The surface covered by this nanobody lies on a TPR repeat-containing protein from Cyanophyceae. It is made of several helices and their adjoining loops, and mixes aliphatic and aromatic side chains with polar and charged ones.

Target sequence: MKYQTISEMENLIAAFNNCTLPRCKWHHVAHLTVALWYLSQYKEQEAISRLRQGIQQYNAAMGIKTTKDGGYHETMTLFWIQIVHHYLLAAVARNSLLEFANGLIQTYGDKNLPLKYYSRDLLMSWEARSNWIEPDLKPLDI

Starting nanobody: QVQLVESGGGLVQAEGSLRLSCLVSGDSFDYNAMGWYRQAPGKQREFVARILSYGLTDYADSVRGRFTISKDNSKKTLYLQMGSLQPEDTAVYYCRLISNRDYWGQGTQVTVSS

All structures and binding outcomes described here come from computational prediction, not from measurement. Residues are numbered sequentially along each chain, without an antibody numbering scheme. Every mutation is in the nanobody, and each mutant is compared with its parent, the best design up to that point.

## Mutations at 30, 50 and 57

The first mutant combines Asp30→Glu, Arg50→Gln and Thr57→Ile. In the parent, Asp30 of CDR1 forms a salt bridge with target Lys43. In CDR2, Arg50 pairs with target Glu10 and rests on Trp37, while Thr57 makes backbone hydrogen bonds with target Asn95 and Leu97. With these installed, the nanobody is predicted to be a far inferior binder. No reliable pose emerges. Losing the arginine's charge is a plausible cause, but the three effects cannot be separated.

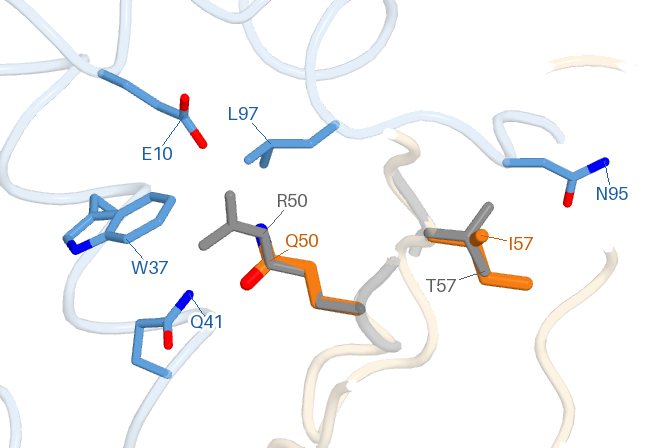
Thr57→Ile and Arg50→Gln on the parent's pose near target Glu10, Trp37, Asn95 and Leu97, with old side chains gray, new ones orange and target residues blue. Each close-up shows one of several predicted models, with close polar atoms joined by dashes; the text goes by what most predictions agree on, which may be fewer bonds.

## Mutations at 52, 54 and 99

Leu52→Ser, Tyr54→Met and Ser99→Ile come together. In CDR2, Leu52 lies against target Ser40 and Leu97, and Tyr54 hydrogen-bonds to target His85 while contacting Leu88 and Leu89. Ser99 of CDR3 only grazes target Tyr42 and Arg50. Should these be adopted, the target is expected to be held much more weakly. The model finds no convincing complex, perhaps because CDR2 loses both a leucine and an aromatic ring.

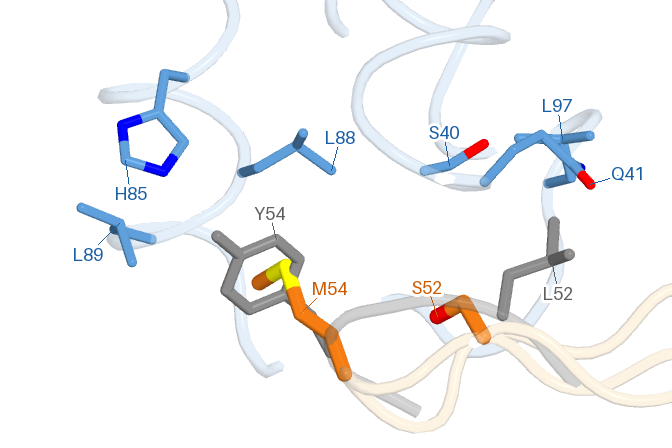
Tyr54→Met and Leu52→Ser on the parent's pose, with target Ser40, His85, Leu88, Leu89 and Leu97.

## Glycine at 54

Tyr54→Gly alone removes the side chain that meets target His85, Leu88 and Leu89. Predicted binding deteriorates sharply, and the pose becomes uncertain. Glycine presumably leaves the two leucines uncovered and also loosens the loop.

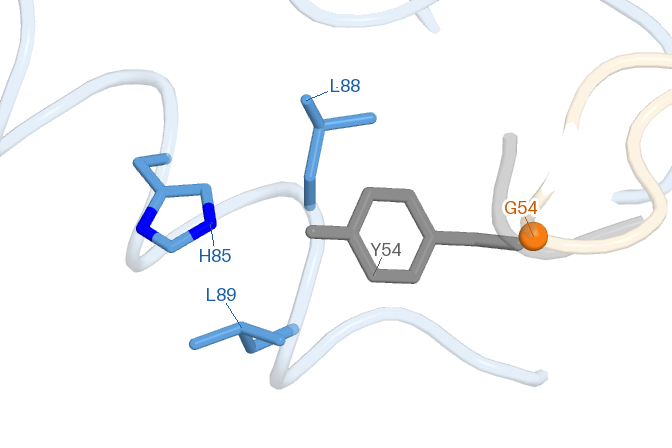
Tyr54→Gly on the parent's pose, beside target His85, Leu88 and Leu89.

## Tyrosine at 56

Leu56→Tyr alters a CDR2 residue that rests against target Asn95 and Phe100. The mutation makes the nanobody bind far worse in the model, with no dependable placement. The longer, rigid side chain may not fit where leucine does.

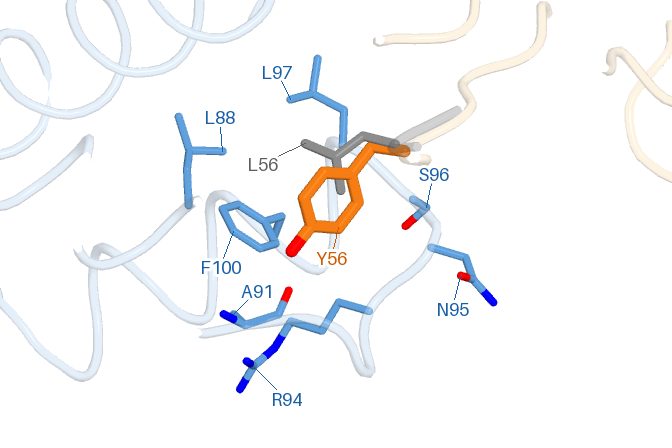
Leu56→Tyr on the parent's pose, near target Asn95, Leu97 and Phe100.

## Valine at 54

Tyr54→Val puts a small branched group in place of the ring contacting target His85, Leu88 and Leu89. The computed result is a much poorer binder that lacks a well-defined pose. Hydrophobicity alone seems insufficient, probably because valine cannot reach as far as the ring.

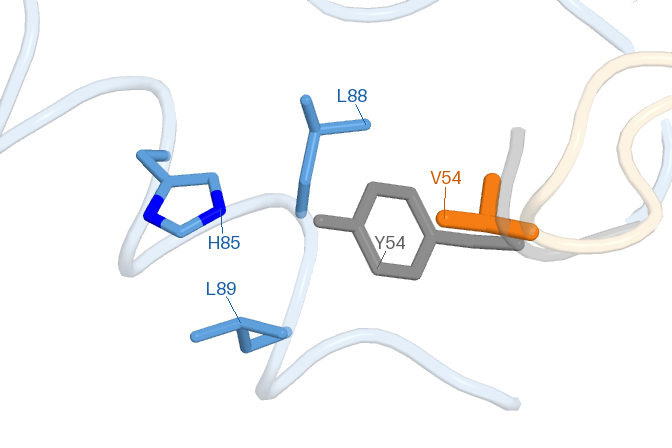
Tyr54→Val on the parent's pose, facing target His85, Leu88 and Leu89.

## Mutations at 54, 56 and 58

This mutant joins Tyr54→Gly, Leu56→Ala and Asp58→Thr. Tyr54 covers target Leu88 and Leu89, Leu56 meets target Asn95 and Phe100, and Asp58 touches target Ile6 near the like-charged Glu10. The predicted hold on the target is far weaker, and no trustworthy complex forms. Since glycine at 54 is damaging by itself, little can be inferred about the other two mutations.

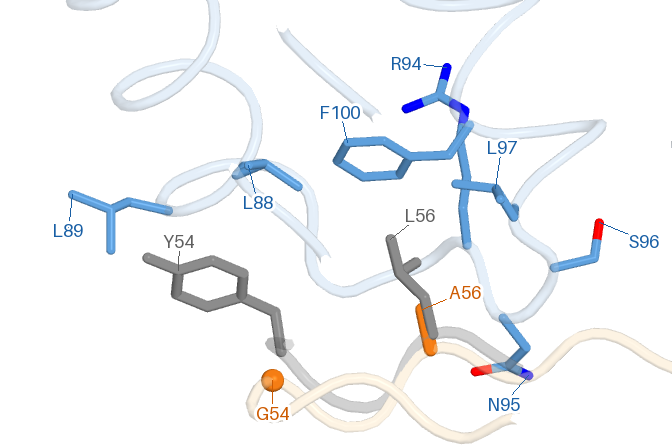
Leu56→Ala and Tyr54→Gly on the parent's pose, with target Leu88, Leu89, Asn95 and Phe100.

## Isoleucine at 33

Ala33→Ile enlarges a CDR1 side chain that sits against target Gln41. Modelled binding falls steeply, leaving the nanobody without a settled position. There may be room for little more than a methyl group here.

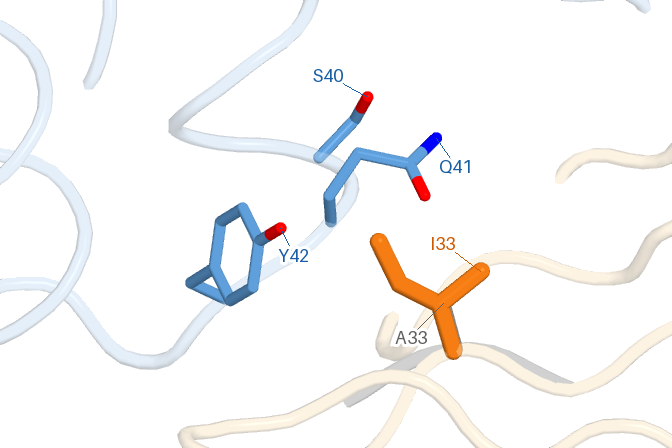
Ala33→Ile on the parent's pose, near target Ser40, Gln41 and Tyr42.

## Proline at 52

Leu52→Pro replaces the side chain touching target Ser40 and Leu97. This makes predicted binding far worse, and no credible pose is found. Proline offers less nonpolar reach and may distort the backbone next to nanobody Ser53, which hydrogen-bonds to target Ser40.

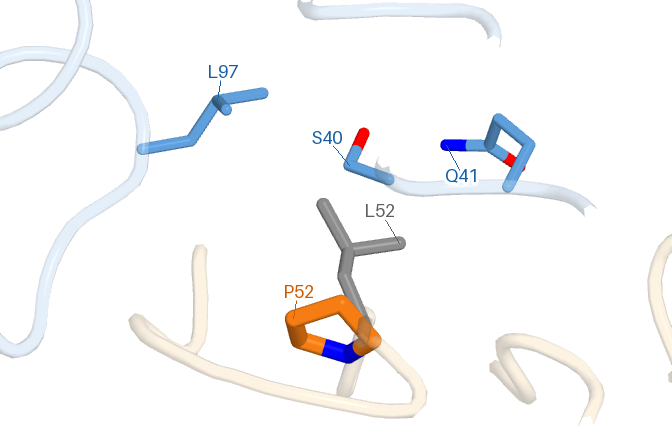
Leu52→Pro on the parent's pose, with target Ser40, Gln41 and Leu97.

## Valine at 98

Ile98→Val trims one carbon from the CDR3 residue lying against target Tyr42. With valine installed, the nanobody is predicted to be a superior binder, and this mutant becomes the parent. Val98 keeps the Tyr42 contact, and nanobody Leu56 now also reaches target Leu97. The smaller side chain may let the interface settle more closely.

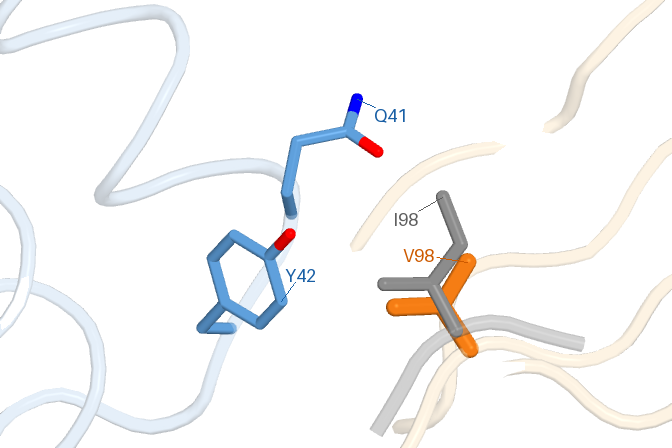
Ile98→Val beside target Gln41 and Tyr42.

## Glutamine at 33

Ala33→Gln places a longer, polar side chain where alanine meets target Gln41. The target is expected to be held far more weakly, and the pose is unresolved. Since polar and nonpolar replacements fare alike, size is the likely problem.

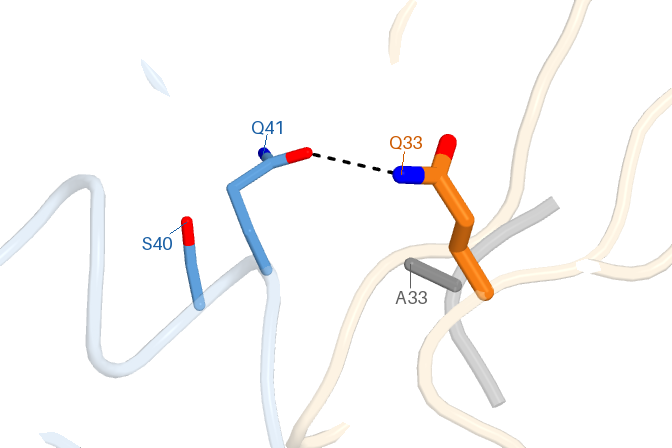
Ala33→Gln near target Ser40 and Gln41.

## Glutamate at 58

Asp58→Glu lengthens an acidic residue that, in this parent, contacts target Ile6 and Leu97 and lies near Glu10. Computed binding deteriorates greatly, with no reliable arrangement of the chains. The extra methylene could push the charge toward Glu10 or crowd the nonpolar neighbors.

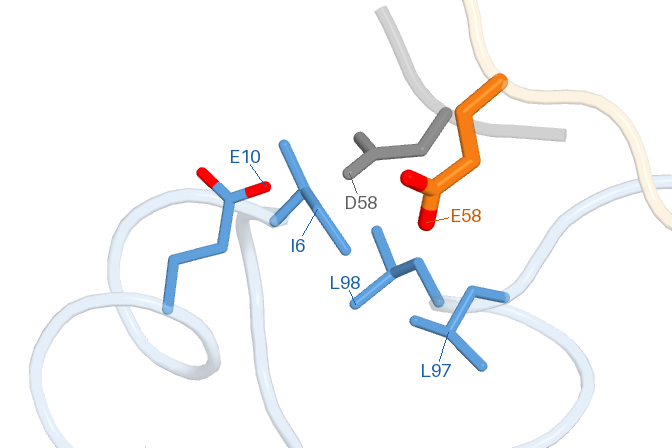
Asp58→Glu with target Ile6, Glu10 and Leu97.

## Tryptophan at 59

Tyr59→Trp changes a CDR2 residue that merely brushes target Ile6. The mutant is predicted to bind about as well as the parent, which is retained. Trp59 makes no persistent contact with the target, suggesting that the position is peripheral.

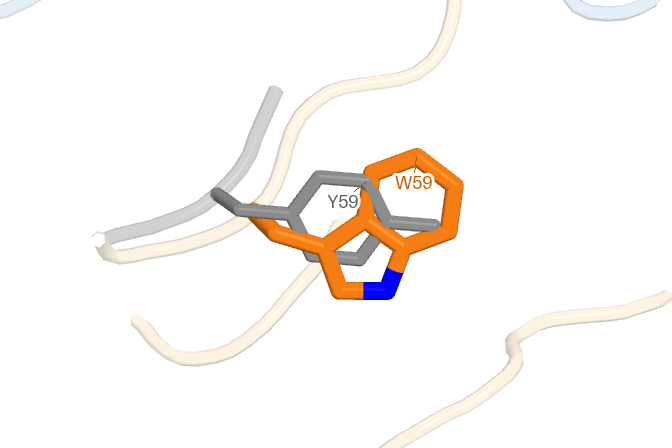
Tyr59→Trp, with no target residue close enough to be drawn.

## Mutations at 52, 54 and 55

Leu52→Thr, Tyr54→Ile and Gly55→Tyr are made together. Leu52 contacts target Ser40 and Leu97, Tyr54 meets target His85, Leu88 and Leu89, and Gly55 skims the target loop from Val92 to Asn95. The model gives a far inferior binder with no convincing pose. Loss of the ring, a shorter residue at 52 and new bulk at 55 could each contribute.

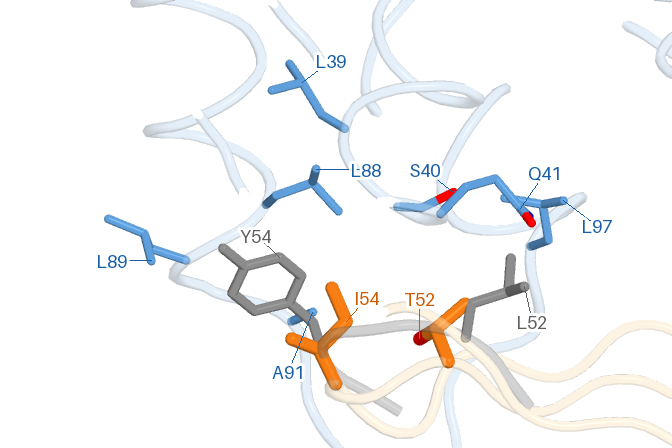
Tyr54→Ile and Leu52→Thr on the parent's pose, near target Ser40, Leu88, Leu89 and Leu97.

## Mutations at 30, 53 and 54

This mutant carries Asp30→Ser, Ser53→Leu and Tyr54→Phe. Asp30 has no stable target contact in this parent. Ser53 touches target Ser40 and hydrogen-bonds to its backbone through both main chain and side chain, while Tyr54 bonds to target His85 and covers Leu88 and Leu89. The target is expected to be held more tightly, and all three mutations are carried forward.

Leu53 keeps the main-chain bond and extends its contacts from target Ser40 to Gln41 and Tyr42. Phe54 gives up the hydrogen bond but still covers both leucines. Ser30 makes no lasting contact, and nanobody Leu56 loses touch with target Leu97. Broader packing at 53 may explain the gain, although no mutant isolates it. At 54, the ring appears to matter more than the hydroxyl.

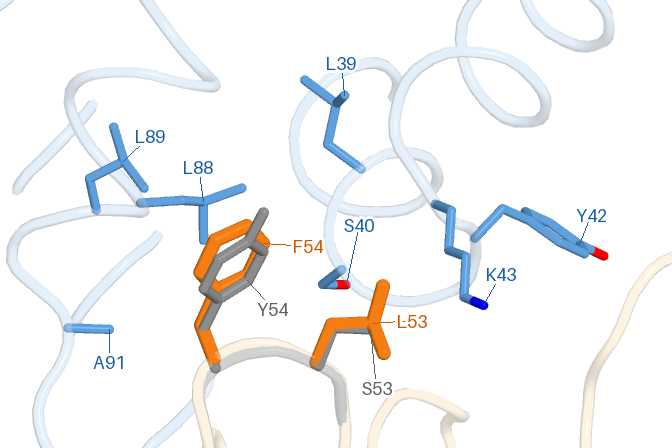
Tyr54→Phe and Ser53→Leu with target Ser40, Tyr42, Leu88 and Leu89.

## Serine at 57

Thr57→Ser removes a methyl group from the residue whose backbone pairs with target Asn95 and Leu97. Predicted binding improves, and the mutation is kept. Both backbone bonds persist, and nanobody Asp58 no longer lies close to target Glu10. An unbranched side chain may permit a small shift that eases this repulsion.

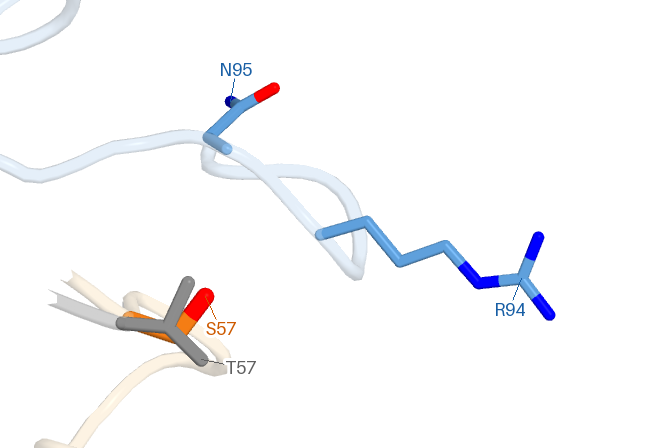
Thr57→Ser beside target Arg94 and Asn95.

## What the target favors

The best design overall carries Asp30→Ser, Ser53→Leu, Tyr54→Phe, Thr57→Ser and Ile98→Val. It has a confidently modelled interface and is predicted to bind far better than the starting nanobody.

Final nanobody: QVQLVESGGGLVQAEGSLRLSCLVSGDSFSYNAMGWYRQAPGKQREFVARILLFGLSDYADSVRGRFTISKDNSKKTLYLQMGSLQPEDTAVYYCRLVSNRDYWGQGTQVTVSS

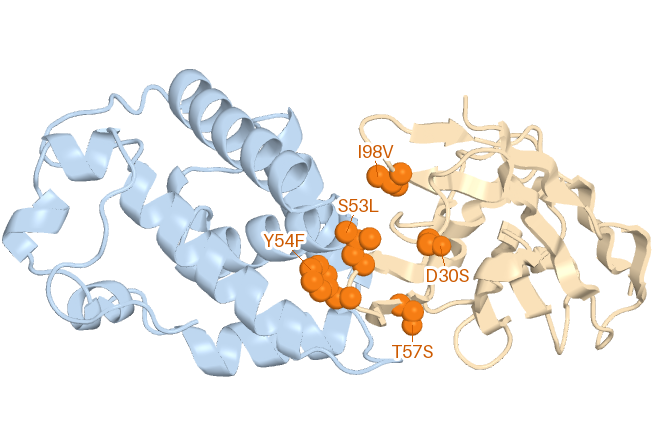
The final complex, with the target pale blue, the nanobody pale orange and side chains that differ from the start as orange spheres.

CDR2 carries most of the interface. The predictions favor an aromatic ring at 54 against target His85, Leu88 and Leu89, with leucines at 52, 53 and 56 covering the surface around target Ser40, Leu97 and Phe100. Gly55 and Ser57 are small residues whose backbones bond to target Arg94, Asn95 and Leu97. Nanobody Arg50 supplies a positive charge opposite target Glu10, although it is never varied alone. Outside CDR2, the predictions favor alanine at 33 against target Gln41 and valine at 98 against target Tyr42, while nanobody Asn100 adds a hydrogen bond to target Arg50.

The changes to avoid, by the same predictions, are loss of the ring at 54, proline at 52, and larger side chains such as isoleucine or glutamine at 33, tyrosine at 56 and glutamate at 58.